Shaping a nanobody against a Burkholderia lipase family protein

A leucine on one of the target's helices lies within reach of several binder side chains at once, between a proline and arginine on one side and a pair of alanines on the other. The target is a lipase family protein from Burkholderia, possibly a single domain of it, and the binder is a 120-residue nanobody.

Target sequence: MTLVGHSLGAALAICAAAALTSAGRAPAAVYGFEPPRVAAGPRLGLLLAAVQINLFKNGNDVVPDVPLGWRHVALLTHIGVPALPFPNVEDHAIDRVIAALAPSTLGSTK

Starting nanobody: QVQLQESGGGLVQAGGSLRLSCAASGSISSDAVMGWYRQAPGKQRELVAAILSEGLKRYANSVKGRFTISRDNAANTVYLQMNSLKPEDTAVYYCNVDDEDGSGGLYDYWGQGTQVTVSS

Structure prediction before any mutation:
Amino acid sequence: MTLVGHSLGAALAICAAAALTSAGRAPAAVYGFEPPRVAAGPRLGLLLAAVQINLFKNGNDVVPDVPLGWRHVALLTHIGVPALPFPNVEDHAIDRVIAALAPSTLGSTK
Amino acid sequence: QVQLQESGGGLVQAGGSLRLSCAASGSISSDAVMGWYRQAPGKQRELVAAILSEGLKRYANSVKGRFTISRDNAANTVYLQMNSLKPEDTAVYYCNVDDEDGSGGLYDYWGQGTQVTVSS
């Protein structure tokens, strides 16, 4: 089973992965797009250490930078071209995320 | 910048033991997760064990009861004691440190790997 979410849905997918893992039913993978930070400390990352977690941040979307003092459970893959040279919410929009995931765009973000 | 130095791999007969060590050079935070992963030929890399500085540990089900992870926080060194080794444990073992950058991002550091070969 693979869990997928965008924005708050990505945060919920990570929380669902934690619940499933604790129940002995860990998902095969998680895909999170523009997730806010969901971990207050390192224990959630430890719990999910065996789960394949793929997190994406488009451009300079501000959502993956909050809440301050919290962390992500996996590395972010940076995609897309920033709409602005500073943190913003324009890069959060799902249509811009979908455009940034196009095969040619993924090849160019390296 | 963190660099990881692994040691302790080798060839051993089934039922034998090995002890892996990995020292991290540079700064790691007190919240860093240190651990071991392994990858056998033709398979995906999988968690073996991970440990927090506070001592909380997680093991893969296939190694529970046989492997013990431990950590020396003062030396930034993680150990994996591997007992009752089986041919299925044959893999390249990688040391891993997941740490944060103070702004909530993660840094993921990997060793070059050490070969463990368990002969029947």

Nothing here is measured in a laboratory: every structure is predicted, and every effect is judged from the computed interface. Numbering runs sequentially along each chain, without an antibody scheme.

At the start, the nanobody's CDR2 loop covers the target helix bearing Pro42, Arg43 and Leu46, while CDR3 follows the target loop from Arg71 to Leu75. Each step alters the template, meaning the best design so far. Changed residues always belong to the nanobody, and the residues they touch belong to the target.

1. The first step puts tryptophan in place of Leu56, tyrosine in place of Glu100 and leucine in place of Tyr107. Leu56 packs against the target's Arg43 and Leu46, Glu100 forms a salt bridge with Arg71, and Tyr107 grazes Leu75. The modelled interface deteriorates, and the template stands. The variant has no reliable pose; added bulk at 56 or the lost charge pair could be responsible.

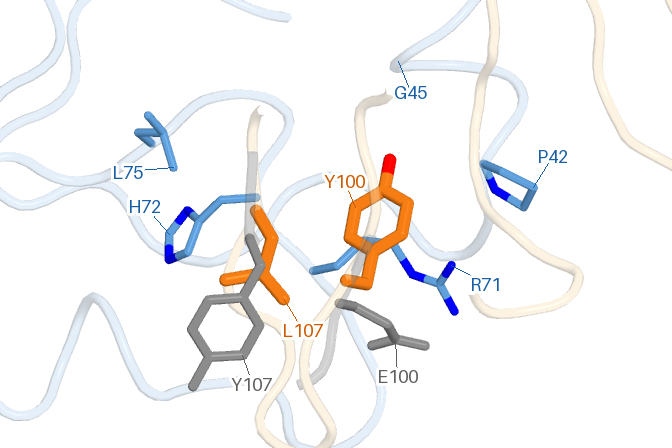
Tyrosine in place of Glu100 and leucine in place of Tyr107 near Arg71, His72 and Leu75, with old side chains gray, new ones orange and target residues blue. The close-ups each come from a single predicted structure, whose polar contacts are dashed; the discussion ignores those that don't recur across predictions.

2. Two CDR2 side chains are shortened, with aspartate in place of Glu54 and asparagine in place of Arg58. Glu54 pairs with the target's Arg43; Arg58 rests on Leu46 and Leu47 and hydrogen-bonds to the latter's backbone. The modelled interface holds level, and neither change is kept. Asp54 preserves the salt bridge and Asn58 bonds to Leu46's backbone, so shorter polar groups seem adequate, although the nanobody's Tyr37 loses its bond to Ala49.

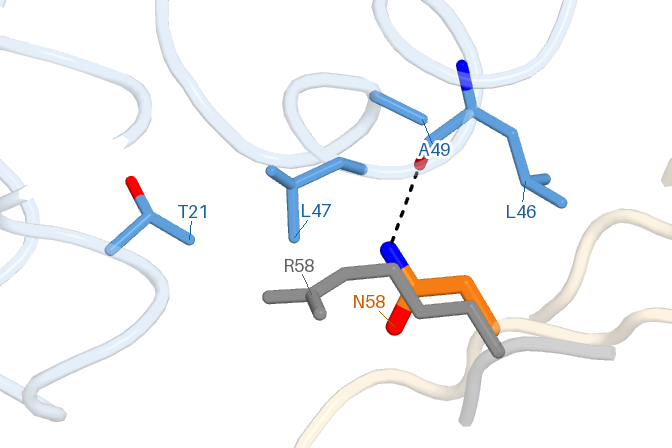
Asparagine in place of Arg58, beside the target's Leu46, Leu47 and Ala49.

3. Next come isoleucine in place of Val33, leucine in place of Arg58 and tyrosine in place of Ser103. Val33, in CDR1, brushes Pro42 and Leu46, Arg58 bonds to the target's helix, and Ser103's backbone bonds to Arg37. The modelled interface deteriorates sharply, leaving no dependable pose. Leucine's side chain cannot donate a hydrogen bond, a plausible cost at 58, but the three changes are not separated.

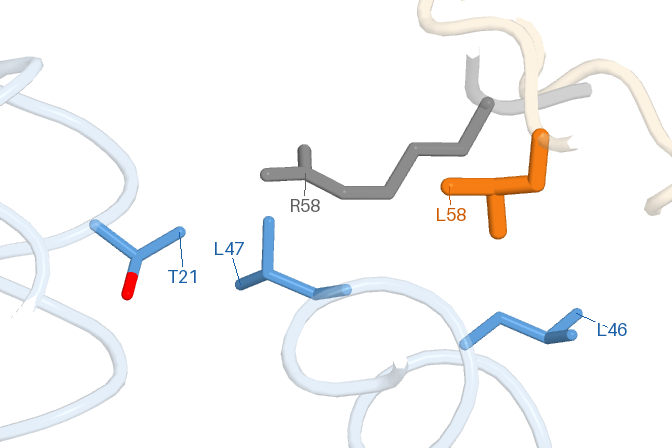
Leucine in place of Arg58, beside the target's Thr21, Leu46 and Leu47.

4. This step combines phenylalanine in place of Leu56, aspartate in place of Gly104 and methionine in place of Leu106. Leu56 sits on the target's helix, Gly104 makes a backbone-to-backbone hydrogen bond with His72, and Leu106 covers His72, Val73 and Ala74. A large deterioration of the modelled interface follows. No placement is trustworthy, perhaps because both contact patches are disturbed together.

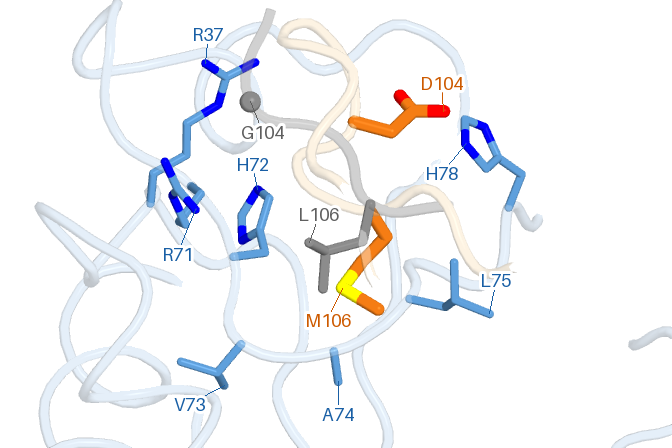
Methionine in place of Leu106 and aspartate in place of Gly104, along the target's Arg71 to Leu75.

5. Glycine in place of Leu52 accompanies phenylalanine in place of Leu56. Both leucines lie against the target's Arg43 and Leu46, and Leu52 also reaches Pro42. The modelled interface deteriorates severely, and the pose becomes uncertain. Glycine removes a whole nonpolar side chain, and a flat ring nearby probably cannot make up for it.

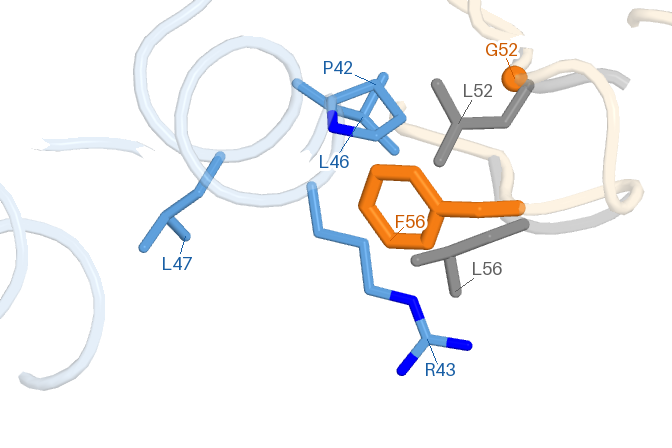
Glycine in place of Leu52 and phenylalanine in place of Leu56, overlaid on the template's pose near Pro42, Arg43 and Leu46.

6. Three charges change: arginine in place of Asp31, glutamate in place of Leu52 and arginine in place of Glu100. Asp31 and Glu100 both form salt bridges with the target's Arg71, while Leu52 packs on the helix. The modelled interface deteriorates greatly, with no credible pose. Repulsion from Arg71 and a charge forced against Leu46 are both reasonable explanations.

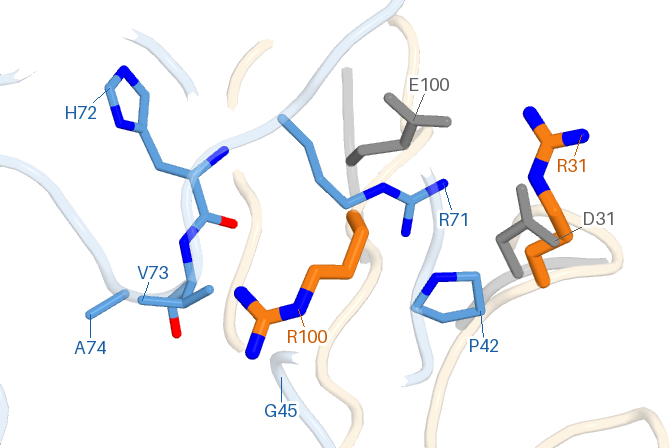
Arginine in place of both Asp31 and Glu100, overlaid on the template's pose near Pro42 and Arg71.

7. Asparagine in place of Arg58 and tyrosine in place of Ser103 return, joined by alanine in place of Asp108. The old residues bond to the target's Leu47, bond to Arg37 and pack on Leu75, respectively. The modelled interface improves, and this variant becomes the template. Asn58 touches Leu46 and bonds to its backbone, Tyr103 keeps the backbone bond to Arg37, and Ala108 only skims Leu75. Removing a charge beside that leucine may help, though no change is isolated.

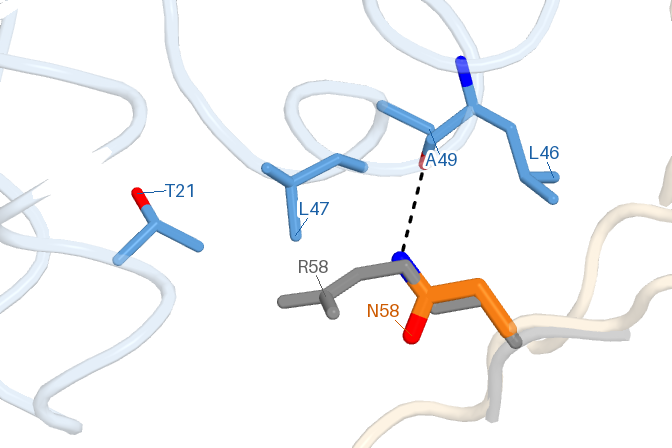
Asparagine in place of Arg58, with the target's Thr21, Leu46, Leu47 and Ala49.

8. The sole change is lysine in place of Leu56, which packs on the target's Arg43 and Leu46. The modelled interface deteriorates steeply, and no reliable pose remains. Lysine would bring positive charge near Arg43 and give up leucine's branched, nonpolar surface. Since the aromatic replacements also belong to poorer variants, shape may matter here as well as charge.

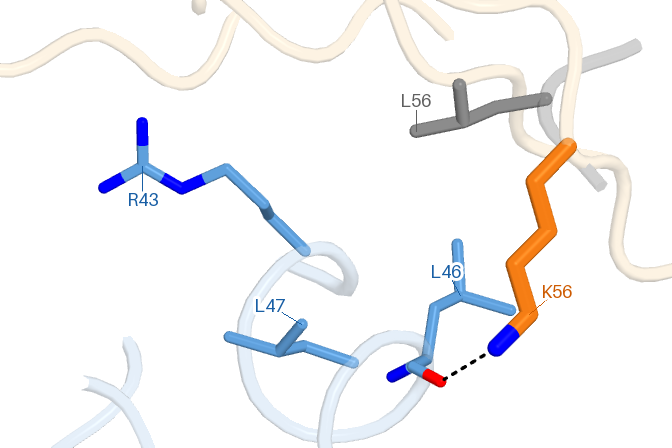
Lysine in place of Leu56, near the target's Arg43, Leu46 and Leu47.

9. The template receives tyrosine in place of Asp31, leucine in place of Glu100 and lysine in place of Gly104. Here Asp31 rests on Pro42, Glu100 rests on Arg71, and Gly104 lightly contacts Arg37 and Trp70 through His72. Deterioration of the modelled interface is large, and the placement is unresolved. Losing two acids and adding a base may suit this arginine-bearing surface poorly.

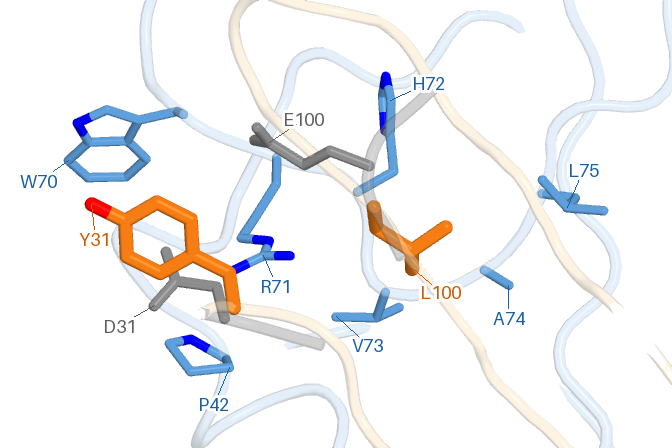
Tyrosine in place of Asp31 and leucine in place of Glu100, near the target's Pro42, Trp70 and Arg71.

10. Late in CDR3, glycine goes in place of Tyr107 and threonine in place of Ala108, both of which skim the target's Leu75. The modelled interface deteriorates, so the template is retained. Neither new residue holds a steady contact, and the pose shifts. The nanobody's Glu100 and Gly102 gain backbone hydrogen bonds, but its Leu106 leaves Ala74; the new bonds apparently fail to offset the lost packing.

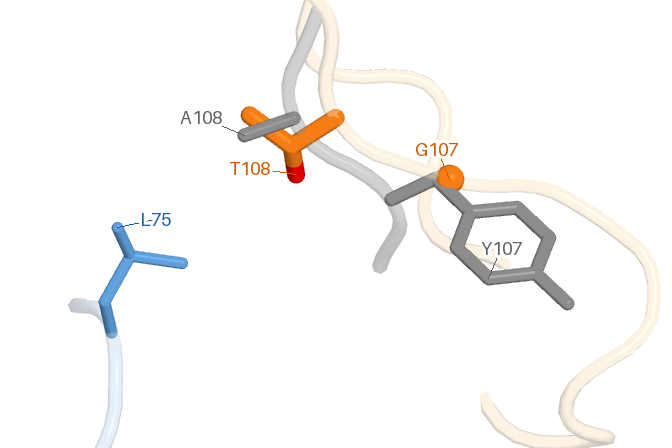
Glycine in place of Tyr107 and threonine in place of Ala108 near Leu75, with the old binder overlaid on the new pose.

11. Two CDR3 acids are exchanged, with leucine in place of Asp98 and threonine in place of Glu100. Asp98 grazes the target's Arg71, and Glu100 packs against it. The modelled interface improves, and both changes enter the template. Leu98 now packs on Leu75 while Thr100 stays against Arg71. The new nonpolar contact is a likely contributor, and an acid at 100 proves dispensable in this setting.

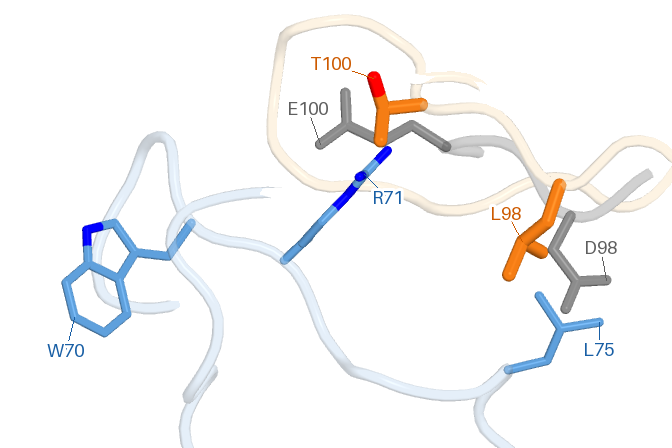
Leucine in place of Asp98 and threonine in place of Glu100, near the target's Trp70, Arg71 and Leu75.

12. Arginine in place of Asn58 comes with proline in place of Gly102 and arginine in place of Tyr103. Asn58 bonds to the backbone of the target's Leu46 and Leu47, Gly102 has no steady partner, and Tyr103's backbone bonds to Arg37. The modelled interface deteriorates heavily. Yet Arg58 recovers its original contacts, Arg103 keeps the backbone bond and Pro102 remains unengaged, so the contacts offer little explanation. Added positive charge or a stiffened loop might be involved.

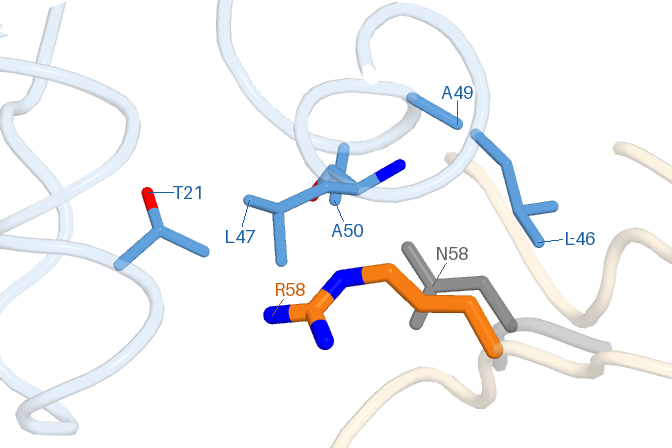
Arginine in place of Asn58, beside the target's Leu46, Leu47, Ala49 and Ala50.

13. Histidine in place of Asp31 is tested alone, where the aspartate packs on the target's Pro42 and Arg71. The modelled interface deteriorates drastically, and the pose cannot be trusted. A small acid probably suits this spot beside Arg71, consistent with the poorer variants carrying arginine or tyrosine here.

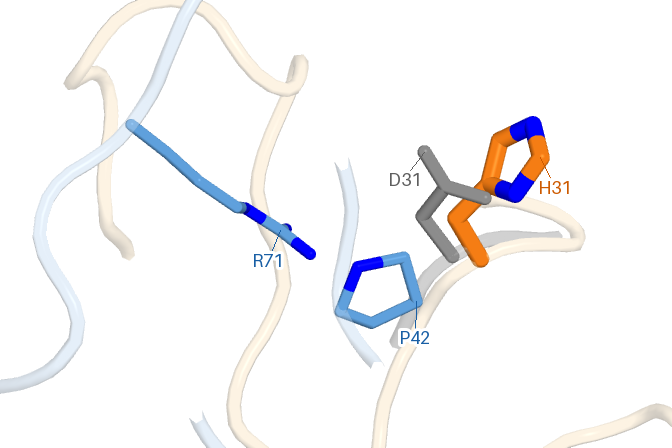
Histidine in place of Asp31, overlaid on the template's pose near Pro42 and Arg71.

14. In CDR2, threonine goes in place of Lys57, which just reaches the target's Leu46. The modelled interface is essentially unchanged, and lysine stays. Thr57 makes the same glancing contact, suggesting a peripheral position. Elsewhere, the nanobody's Tyr37 bonds to Ala49 and its Ala108 packs on Leu75, without evident benefit.

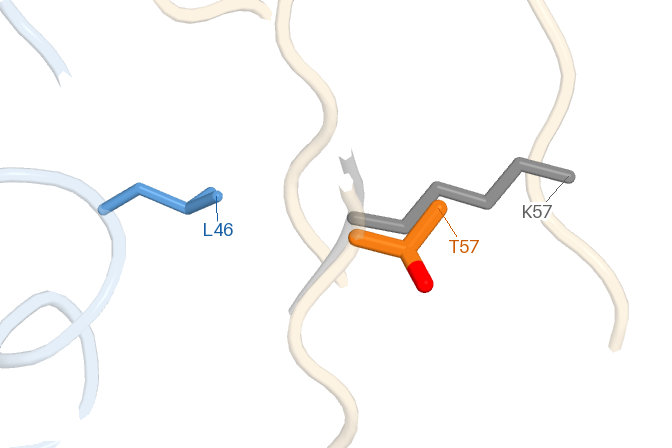
Threonine in place of Lys57, beside the target's Leu46.

15. Isoleucine in place of Val33 now appears by itself; the valine only brushes the target's Pro42 and Leu46. The modelled interface improves, and the change is carried forward. Ile33 packs on Gly45 and Leu46, and the nanobody's Ala108 settles against Leu75. One extra carbon probably fills space over Gly45, which has no side chain. The same change appears in step 3, showing how companions can conceal a useful substitution.

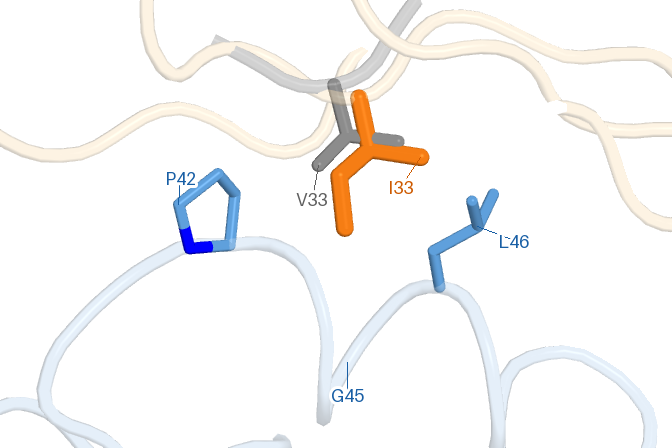
Isoleucine in place of Val33, near the target's Pro42, Gly45 and Leu46.

16. Tyrosine is tried in place of Gly104, which lightly touches the target's Arg37, Trp70 and Arg71. The modelled interface neither improves nor deteriorates appreciably, and glycine remains. Tyr104 only grazes Arg37, while the neighbouring Tyr103 gains packing on the target's Leu68. There is evidently room for a ring, so bulk at 104 is an unlikely explanation for steps 4 and 9.

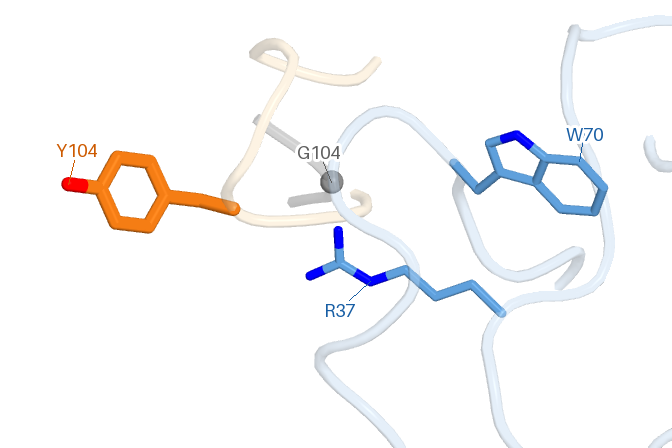
Tyrosine in place of Gly104, near the target's Arg37 and Trp70.

17. This step introduces lysine in place of Leu98, asparagine in place of Tyr103 and valine in place of Ala108. In the current template, Leu98 skims Val73 and Leu75, Tyr103 skims Arg37, and Ala108 packs on Leu75. The modelled interface stays about the same, and the template is kept. Lys98 has no steady contact, Asn103's backbone bonds to Arg37, and Val108 packs on Leu75. The nanobody's Leu106 trades His72 for Leu75, and Asn58 loses one bond. Gains and losses may cancel.

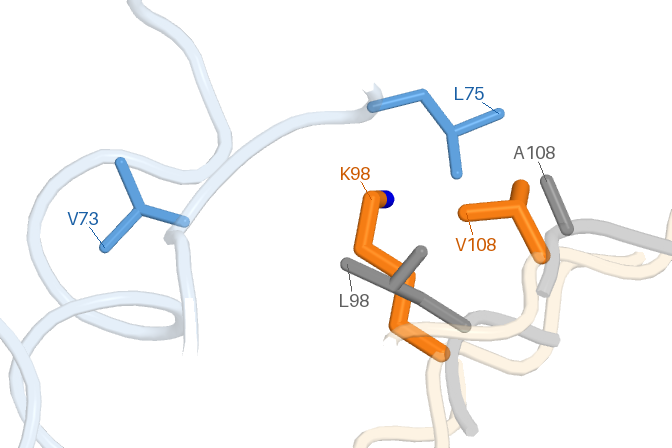
Lysine in place of Leu98 and valine in place of Ala108, near the target's Val73 and Leu75.

The best design is the template from step 15, carrying Ile33, Asn58, Leu98, Thr100, Tyr103 and Ala108. Its interface is predicted with confidence and is greatly improved over the start.

Final nanobody: QVQLQESGGGLVQAGGSLRLSCAASGSISSDAIMGWYRQAPGKQRELVAAILSEGLKNYANSVKGRFTISRDNAANTVYLQMNSLKPEDTAVYYCNVLDTDGYGGLYAYWGQGTQVTVSS

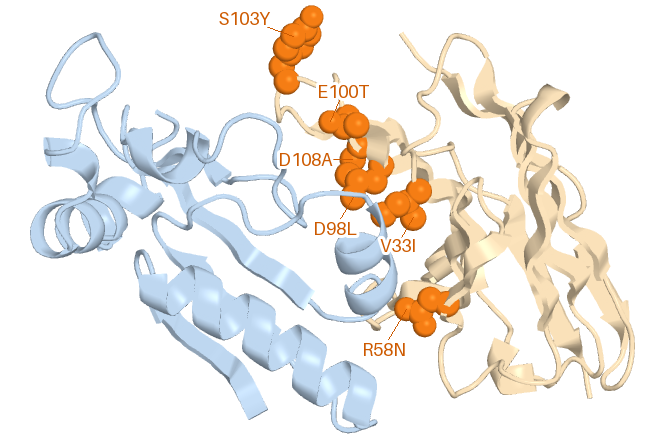
The final complex, with the target pale blue, the nanobody pale orange and side chains that differ from the start as orange spheres.

For this target, the predictions favor close nonpolar packing around its Leu46, supplied by the nanobody's Ile33, Leu52 and Leu56. They also favor hydrogen-bond donors for the exposed backbone nearby: Asn58 serves the target's Leu46 and Leu47, and framework Tyr37 serves Ala49. The nanobody's own Leu47 covers Ala49 and Ala50. Acids at 31 and 54 meet the target's Arg71 and Arg43. In CDR3, Leu106 packs on His72 and Ala74, and a small nonpolar residue at 108 meets Leu75.

Nanobody positions 57, 98, 103 and 104 appear more tolerant. The clearest changes to avoid are lysine at 56 and histidine at 31, each damaging on its own. On the weaker evidence of combined changes, the predictions also disfavor aromatic rings at 56, losing Leu52, a nonpolar residue at 58, replacing Tyr107, and added positive charge facing the target's arginines.